# A nanobody against a CPCC family cysteine-rich protein

The starting design is a 112-residue nanobody directed at a CPCC family cysteine-rich protein from Alphaproteobacteria. All structures here are computed, and every effect on binding is predicted from them rather than measured.

Target sequence: MNLQLCPCCQLPTLEQRNRFDVCVVCFWEDDSQDDPHADEVWHGPNGDYSLARARQNFANHFHMYDAGKGIPEVEFPSAARKRLLGYVQSNSTQINGAKLAALIEDWHER

Starting nanobody: EVQLVESGGGLVQAGGSLRLSCVASGITSSFDRFAWYRQPPGNERDWVATIQVDTLNIADSVKGRFTVSRDNAKNTLYLQMNSLEPEDTATYYCWDRLLFIWGQGTLVTVSS

Modelled complex:
């Protein structure tokens, strides 16, 4: 199955778009928000974050949340998350889909 | 092994109330990022509510009628549903966003 790109981090982390799947890299929940509406706050599962703000946050610190406002996994990352982010950061222009999928599966087994 | 088990569904008259429970087994942490979803018969999954640490977000269609609470000592998340309408008929699921686990669901049927 070809994974779809997360609208926040642009990594192939979603099985299908628009299904409320959560990206395991940036934690954006795909509520169907995308570029025509990226500056809007929809007040859904992503709370007060617009997609544009989430994208800025990802560019700055690799998750959707403002600094210090995230969930425990971003504030106190597991070893599996550290490995996943290490790969993403080191290979940002050459992401291998199979390698990324394996790291995501490793994260799920954490 | 981590499992989520929903319960509390059933048949209820319009205007009635139900409280759904989601009991987590095998989880050692509190409910840090958790959600309720529902799937109406023959339709796609709809988001109902998300709780994250100190923040609760509830879908507009049920705001004012549904609330979420938790009991960390019992590893249980609750969805209190009041003023139920036939449109609330669905299988309700809890979702652990951190572990990416769904429960089996509990059916709620609201008759007119």
């Amino acid at each position: 199955m070809n994974l779809q790109l997360c609208p926040c981090c642009q990594l192939p982390t979603l099985e299908q778009r628009n299904r409320f799947d959560v990206c395991v890299v940036c934690f954006w929940e795909d509520d169907s928000q995308d570029d025509p509406h990226a500056d809007e706050v929809w007040h859904g599962p992503n709370g007060d974050y617009s997609l544009a703000r989430a994208r800025q946050n990802f560019a700055n610190h690799f998750h959707m949340y403002d600094a210090g406002k995230g969930i425990p996994e971003v504030e106190f990352p597991s070893a599996a998350r550290k490995r996943l982010l290490g790969y993403v950061q080191s290979n940002s222009t050459q992401i291998n889909g199979a390698k990324l999928a394996a790291l995501i599966e490793d994260w799920h087994e954490r | 092994e981590v499992q989520l088990v929903e319960s509390g569904g059933g048949l209820v008259q319009a205007g009635g109330s139900l409280r759904l429970s989601c009991v987590a087994s095998g989880i050692t942490s509190s409910f840090d990022r958790f959600a309720w979803y529902r799937q109406p018969p023959g339709n796609e999954r709809d988001w109902v509510a998300t709780i994250q640490v100190d923040t609760l977000n509830i879908a507009d269609s049920v705001k004012g009628r549904f609330t979420v609470s938790r009991d960390n000592a019992k590893n249980t998340l609750y969805l209190q549903m009041n003023s139920l309408e036939p449109e609330d008929t669905a299988t309700y699921y809890c979702w652990d966003r951190l572990l990416f686990i769904w429960g089996q669901g509990t059916l709620v049927t609201v008759s007119s």

Numbering is sequential along each chain and follows no antibody scheme.

The binder engages through both framework and loops. Framework residues Y37 and W47 lie against target F20, with Y37 also hydrogen bonding to target E29 and W47 covering target G44 and P45. Binder E44 and R45 form salt bridges with target R19 and D21, respectively.

In CDR1, D32 meets target P72, while R33 rests on target I71 and hydrogen bonds to target Y65 and the P45 backbone. In CDR3, R97 pairs with target E29, L98 makes a backbone hydrogen bond to target R110, and F100 sits among target V22, V24, W107 and H108.

Each variant is compared with its parent, the best design up to that point. Substitutions always refer to the binder.

## CDR2 and CDR1 against the target's loops

The first substitution is N to Y at position 57, in CDR2, and predicted binding is greatly improved. The asparagine only grazes target G44 and G47, whereas the tyrosine lies against H43, G47 and D48, plausibly because its ring covers more of this loop. Elsewhere, binder L98 gains target I71, although R33 loses its hydrogen bonds and D32 leaves target P72. This variant becomes the parent.

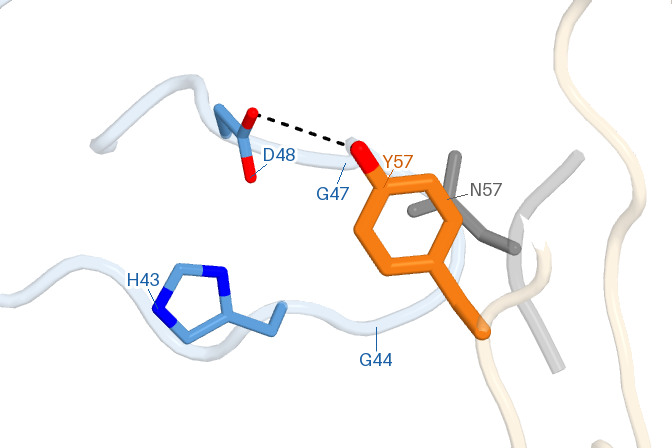
N to Y at position 57 beside target H43, G44, G47 and D48, with the old side chain gray, the new one orange and target residues blue. The close-ups each come from a single predicted structure, whose polar contacts are dashed; a bond that most other predictions lack is treated as absent in the text.

With R to W at position 33, in CDR1, predicted binding is improved. The arginine, by now resting only on target I71, gives way to an indole against target Y65. A broad aromatic face may suit this surface better than a charge without a partner. Binder F100 also picks up target I71, and R45 gains a hydrogen bond to the target F20 backbone. W33 is carried forward alongside Y57.

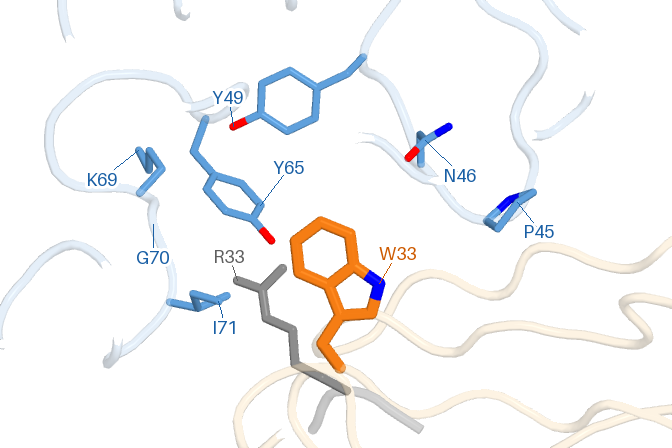
R to W at position 33, with target P45, Y65, K69 and I71.

## Around target E29, G47 and W107

Combining Q to F at position 52 with R to H at position 97 greatly reduces predicted binding. In CDR2, a faint contact with target G47 disappears. In CDR3, R97 has a salt bridge to target E29 and hydrogen bonds to Y65 and the backbones of F27 and P45, while histidine merely brushes E29, P45 and I71. Losing that network is a likely cause, but the pair does not isolate it.

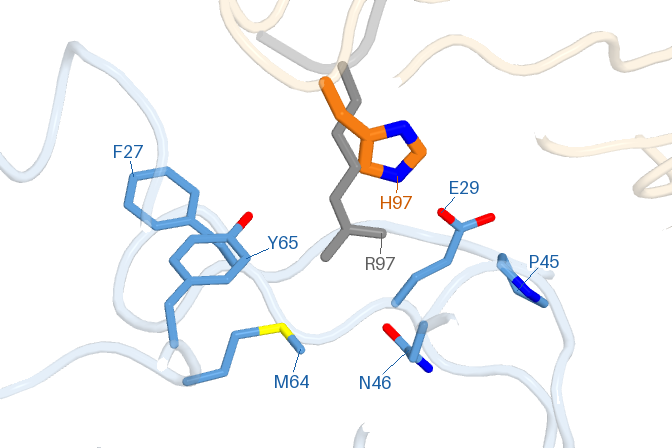
R to H at position 97, with target F27, E29, P45 and Y65.

For Y to P at position 57, predicted binding is greatly reduced. The tyrosine spans target H43, G44, G47 and D48 and hydrogen bonds to D48; proline keeps only glancing contact with the first three. Proline also constrains the backbone, which may add to the cost of the lost surface.

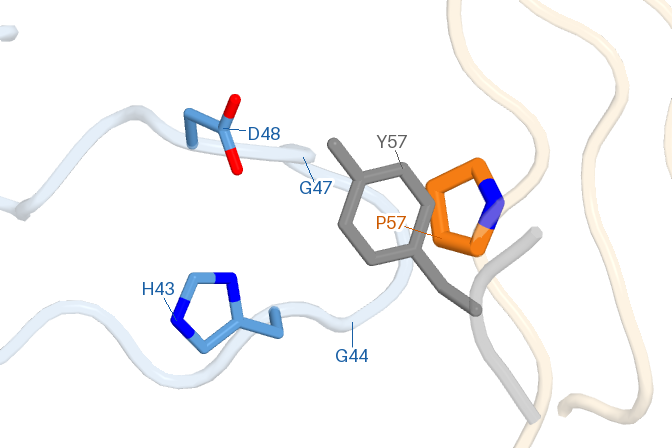
Y to P at position 57, with target H43, G44, G47 and D48.

The next variant pairs W to L at position 33 with F to Y at position 100, and predicted binding is sharply reduced. L33 still meets target Y65 and adds I71. Y100 hydrogen bonds to the target V22 backbone and gains V24 and H108, but gives up F27 and I71. Despite the new contacts, the pair fares poorly, and this variant cannot apportion the loss.

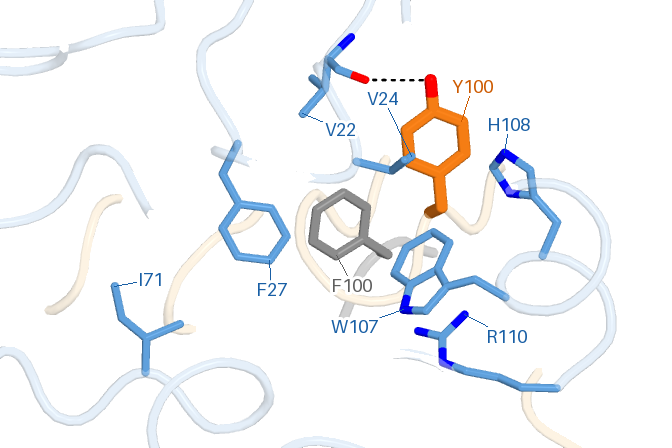
F to Y at position 100, with target V22, F27, W107 and H108.

## CDR3 and CDR1 on either side of target Y65

R to W at position 97 leaves predicted binding greatly reduced. The complex can no longer be modelled reliably, so no new contacts can be assigned. Tryptophan has no positive charge for target E29 and probably cannot reproduce the arginine's spread of hydrogen bonds.

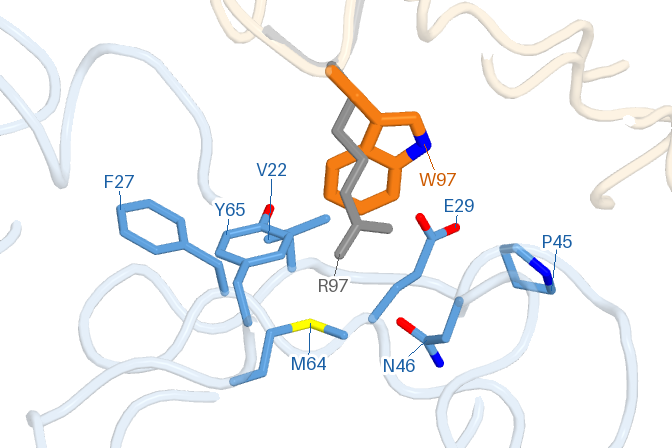
R to W at position 97, laid onto the parent's pose, with target F27, E29, P45 and Y65.

With R to I at position 97, predicted binding is also greatly reduced, and the binder's placement is uncertain. This branched hydrocarbon side chain offers nothing to target E29 or to the backbone carbonyls that arginine reaches.

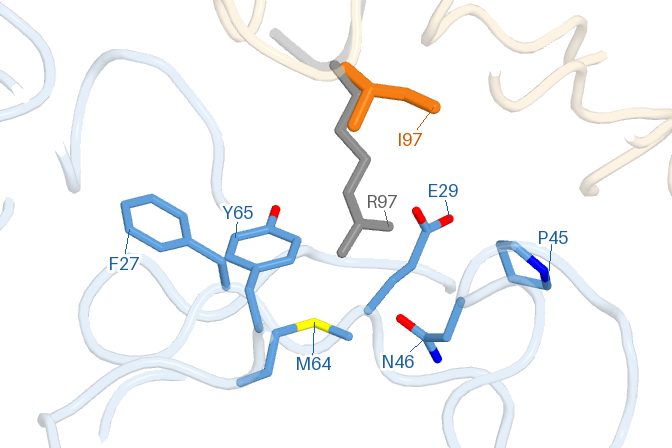
R to I at position 97, laid onto the parent's pose, with target F27, E29, P45 and Y65.

After W to E at position 33, predicted binding is reduced. Glutamate stays against target Y65 and forms a salt bridge with K69, while binder F100 loses target I71 and R45 loses its bond to the target F20 backbone. The new charge pair apparently does not make up for the indole's broad face.

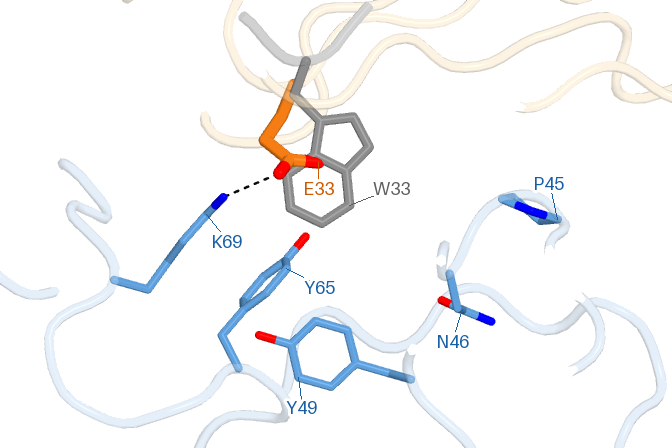
W to E at position 33, with target P45, Y65 and K69.

Predicted binding is greatly reduced by R to M at position 97, and no dependable pose emerges. Methionine is long and flexible like arginine, which suggests that reach is insufficient without the charged, hydrogen-bonding tip.

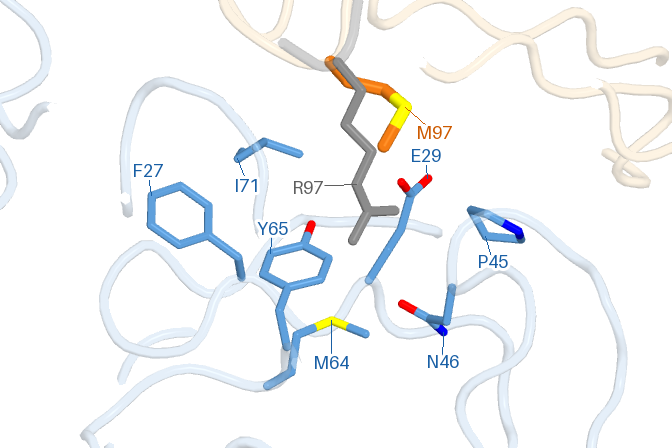
R to M at position 97, with target F27, E29, P45 and Y65.

R to S at position 97 likewise greatly reduces predicted binding and leaves the docking unresolved. Serine is polar, but it is neutral and probably too short to link target E29, Y65 and the nearby backbone.

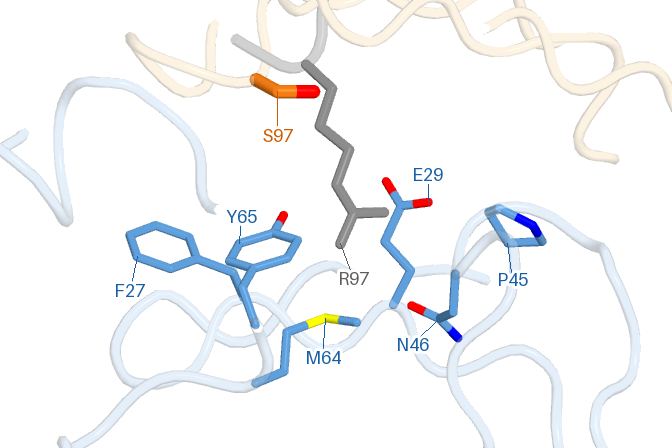
R to S at position 97, with target F27, E29, P45 and Y65.

## The W107 patch and the surface around P45

When F to Y at position 100 is made alone, predicted binding is greatly reduced. The ring keeps target V22 and W107 and gains H108, but again loses F27 and I71. The added hydroxyl seems poorly suited to this largely nonpolar patch. This substitution could by itself account for the earlier result with L33, leaving the leucine's effect unknown.

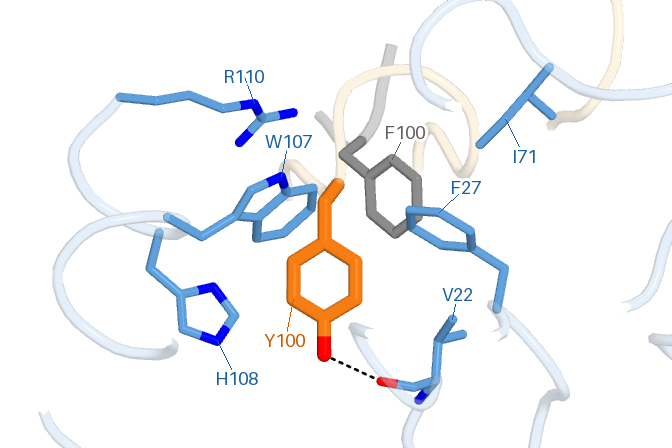
F to Y at position 100, with target V22, F27, I71, W107 and H108.

Together, W to I at position 33 and T to I at position 50 greatly reduce predicted binding. The parent has W33 against target Y65 and T50, in CDR2, lightly touching target P45. The variant has no trustworthy pose, so the loss of the indole cannot be separated from the added bulk at position 50.

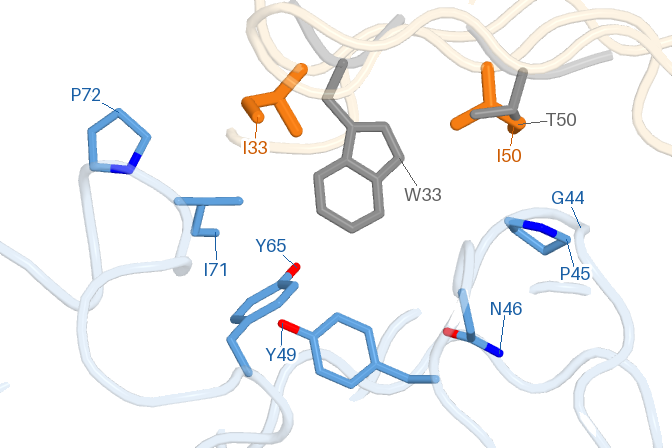
W to I at position 33 and T to I at position 50, with target G44, P45, Y65 and I71.

For R to Y at position 97, predicted binding is greatly reduced, again without a reliable complex. A neutral ring with a hydroxyl appears unable to replace the guanidinium group's pairing with target E29 and its surrounding hydrogen bonds.

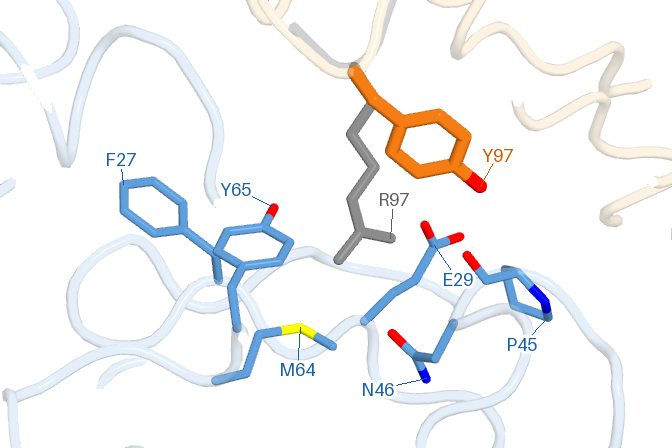
R to Y at position 97, laid onto the parent's pose, with target F27, E29, P45 and Y65.

## The H43 loop and the surface around I71

The next variant combines Y to N at position 57 with L to N at position 99, and predicted binding is improved. The restored N57 contacts only target H43, and position 99, in CDR3, skims target R110 both before and after. Elsewhere, binder W33 extends onto target G70 and I71, and R97 gains target V22.

These shifts may contribute, but the local contacts do not explain the gain, and neither substitution can be credited alone. Tyrosine at position 57 is evidently dispensable in this setting. The variant becomes the parent, carrying W33, N57 and N99.

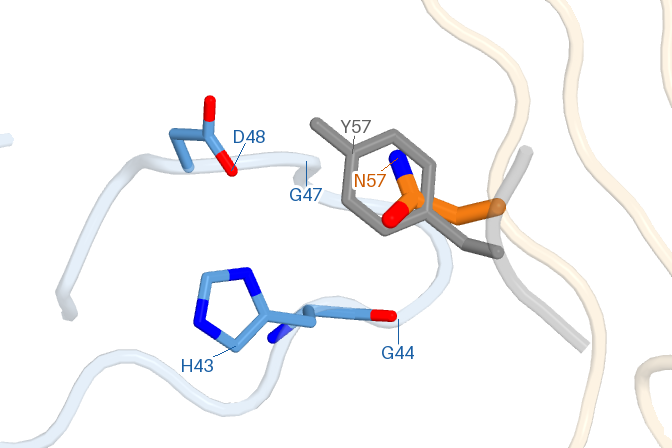
Y to N at position 57, with target H43, G44, G47 and D48.

With W to Y at position 33, predicted binding is reduced. Tryptophan spans target Y65, G70 and I71, while tyrosine keeps I71 and shifts toward P72. The smaller ring seems unable to cover the same stretch.

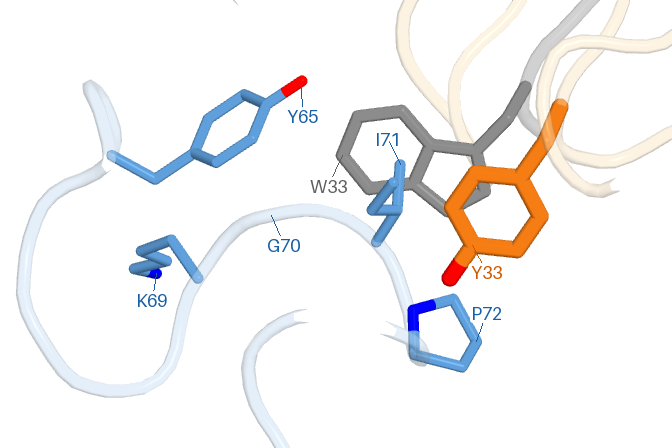
W to Y at position 33, with target Y65, G70, I71 and P72.

L to S at position 98, in CDR3, reduces predicted binding. Leucine rests against target I71 and makes a backbone hydrogen bond to R110; serine loses that bond and only grazes I71 and P72. Binder W33 also slips off target G70 and I71, suggesting that the leucine's nonpolar bulk helps seat both loops.

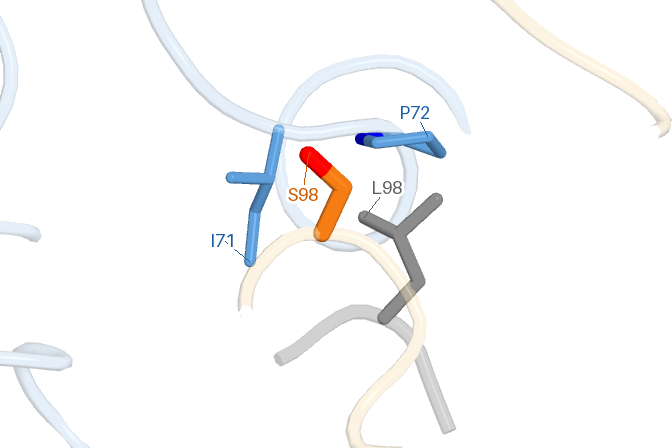
L to S at position 98, with target I71 and P72.

Predicted binding is greatly reduced by W to H at position 33. Histidine retains just a faint contact with target I71, and binder R97 loses target V22 and I71. The small, more polar ring probably leaves too much of this surface uncovered.

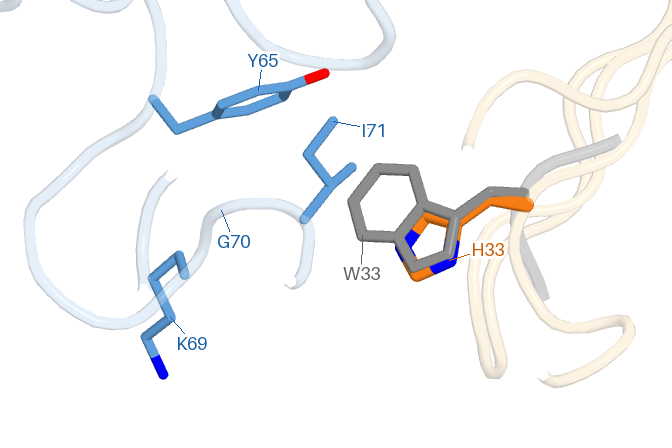
W to H at position 33, with target Y65, G70 and I71.

## CDR3 and CDR1 between target V22 and I71

R to V at position 97 greatly reduces predicted binding, and the model settles on no convincing arrangement. In this parent, arginine lies against target V22 and I71 and bonds to E29, Y65 and the F27 backbone. Valine presumably lacks both the reach and the polarity required.

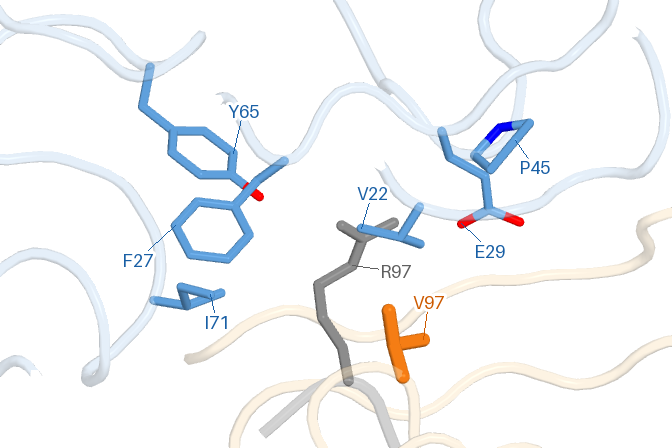
R to V at position 97, with target V22, F27, E29, Y65 and I71.

With W to H at position 33 and F to I at position 100, predicted binding is greatly reduced. H33 contacts only target I71, while I100 keeps target F27 and W107 but loses V22, V24 and H108. Since H33 alone already causes a large drop, the isoleucine's own cost is unclear.

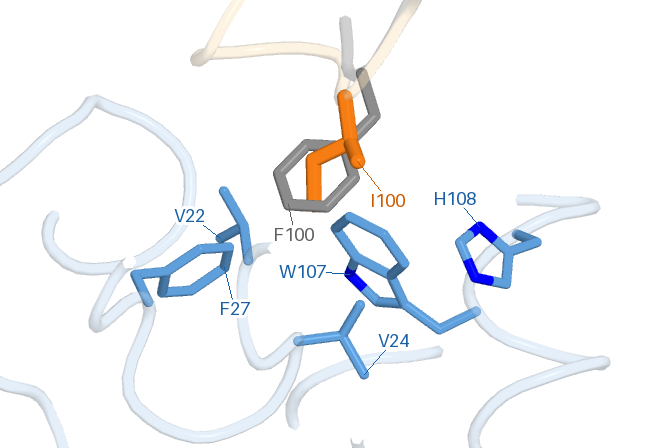
F to I at position 100, with target V22, V24, F27, W107 and H108.

## The whole interface

The best design is the variant that introduced N99. It differs from the start by R to W at position 33 and L to N at position 99, with position 57 back at asparagine. Its predicted binding is greatly improved over the start, and its interface is modelled with confidence.

Final nanobody: EVQLVESGGGLVQAGGSLRLSCVASGITSSFDWFAWYRQPPGNERDWVATIQVDTLNIADSVKGRFTVSRDNAKNTLYLQMNSLEPEDTATYYCWDRLNFIWGQGTLVTVSS

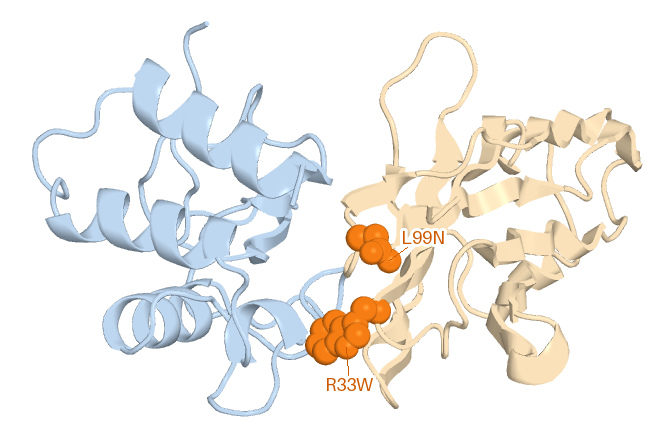
The whole final complex, with the target pale blue, the binder pale orange and side chains that differ from the start as orange spheres.

The predictions most consistently favor arginine at binder position 97, where a long, positive side chain joins target E29, Y65 and the F27 backbone. Aromatic, aliphatic and small polar replacements all fare much worse. Around it, they favor broad, largely nonpolar contacts: W33 across target Y65, G70 and I71, L98 against target I71, and F100 in the patch formed by target V22, V24, F27, W107 and H108.

Binder framework residues Y37, E44, R45 and W47 supply aromatic and charged partners for target R19, F20, D21 and E29, although they are not varied here. Position 57 accommodates tyrosine or asparagine depending on context, and N99 is supported only together with N57. The predictions argue against a neutral residue at 97, smaller rings or glutamate at 33, serine at 98, tyrosine at 100 and proline at 57.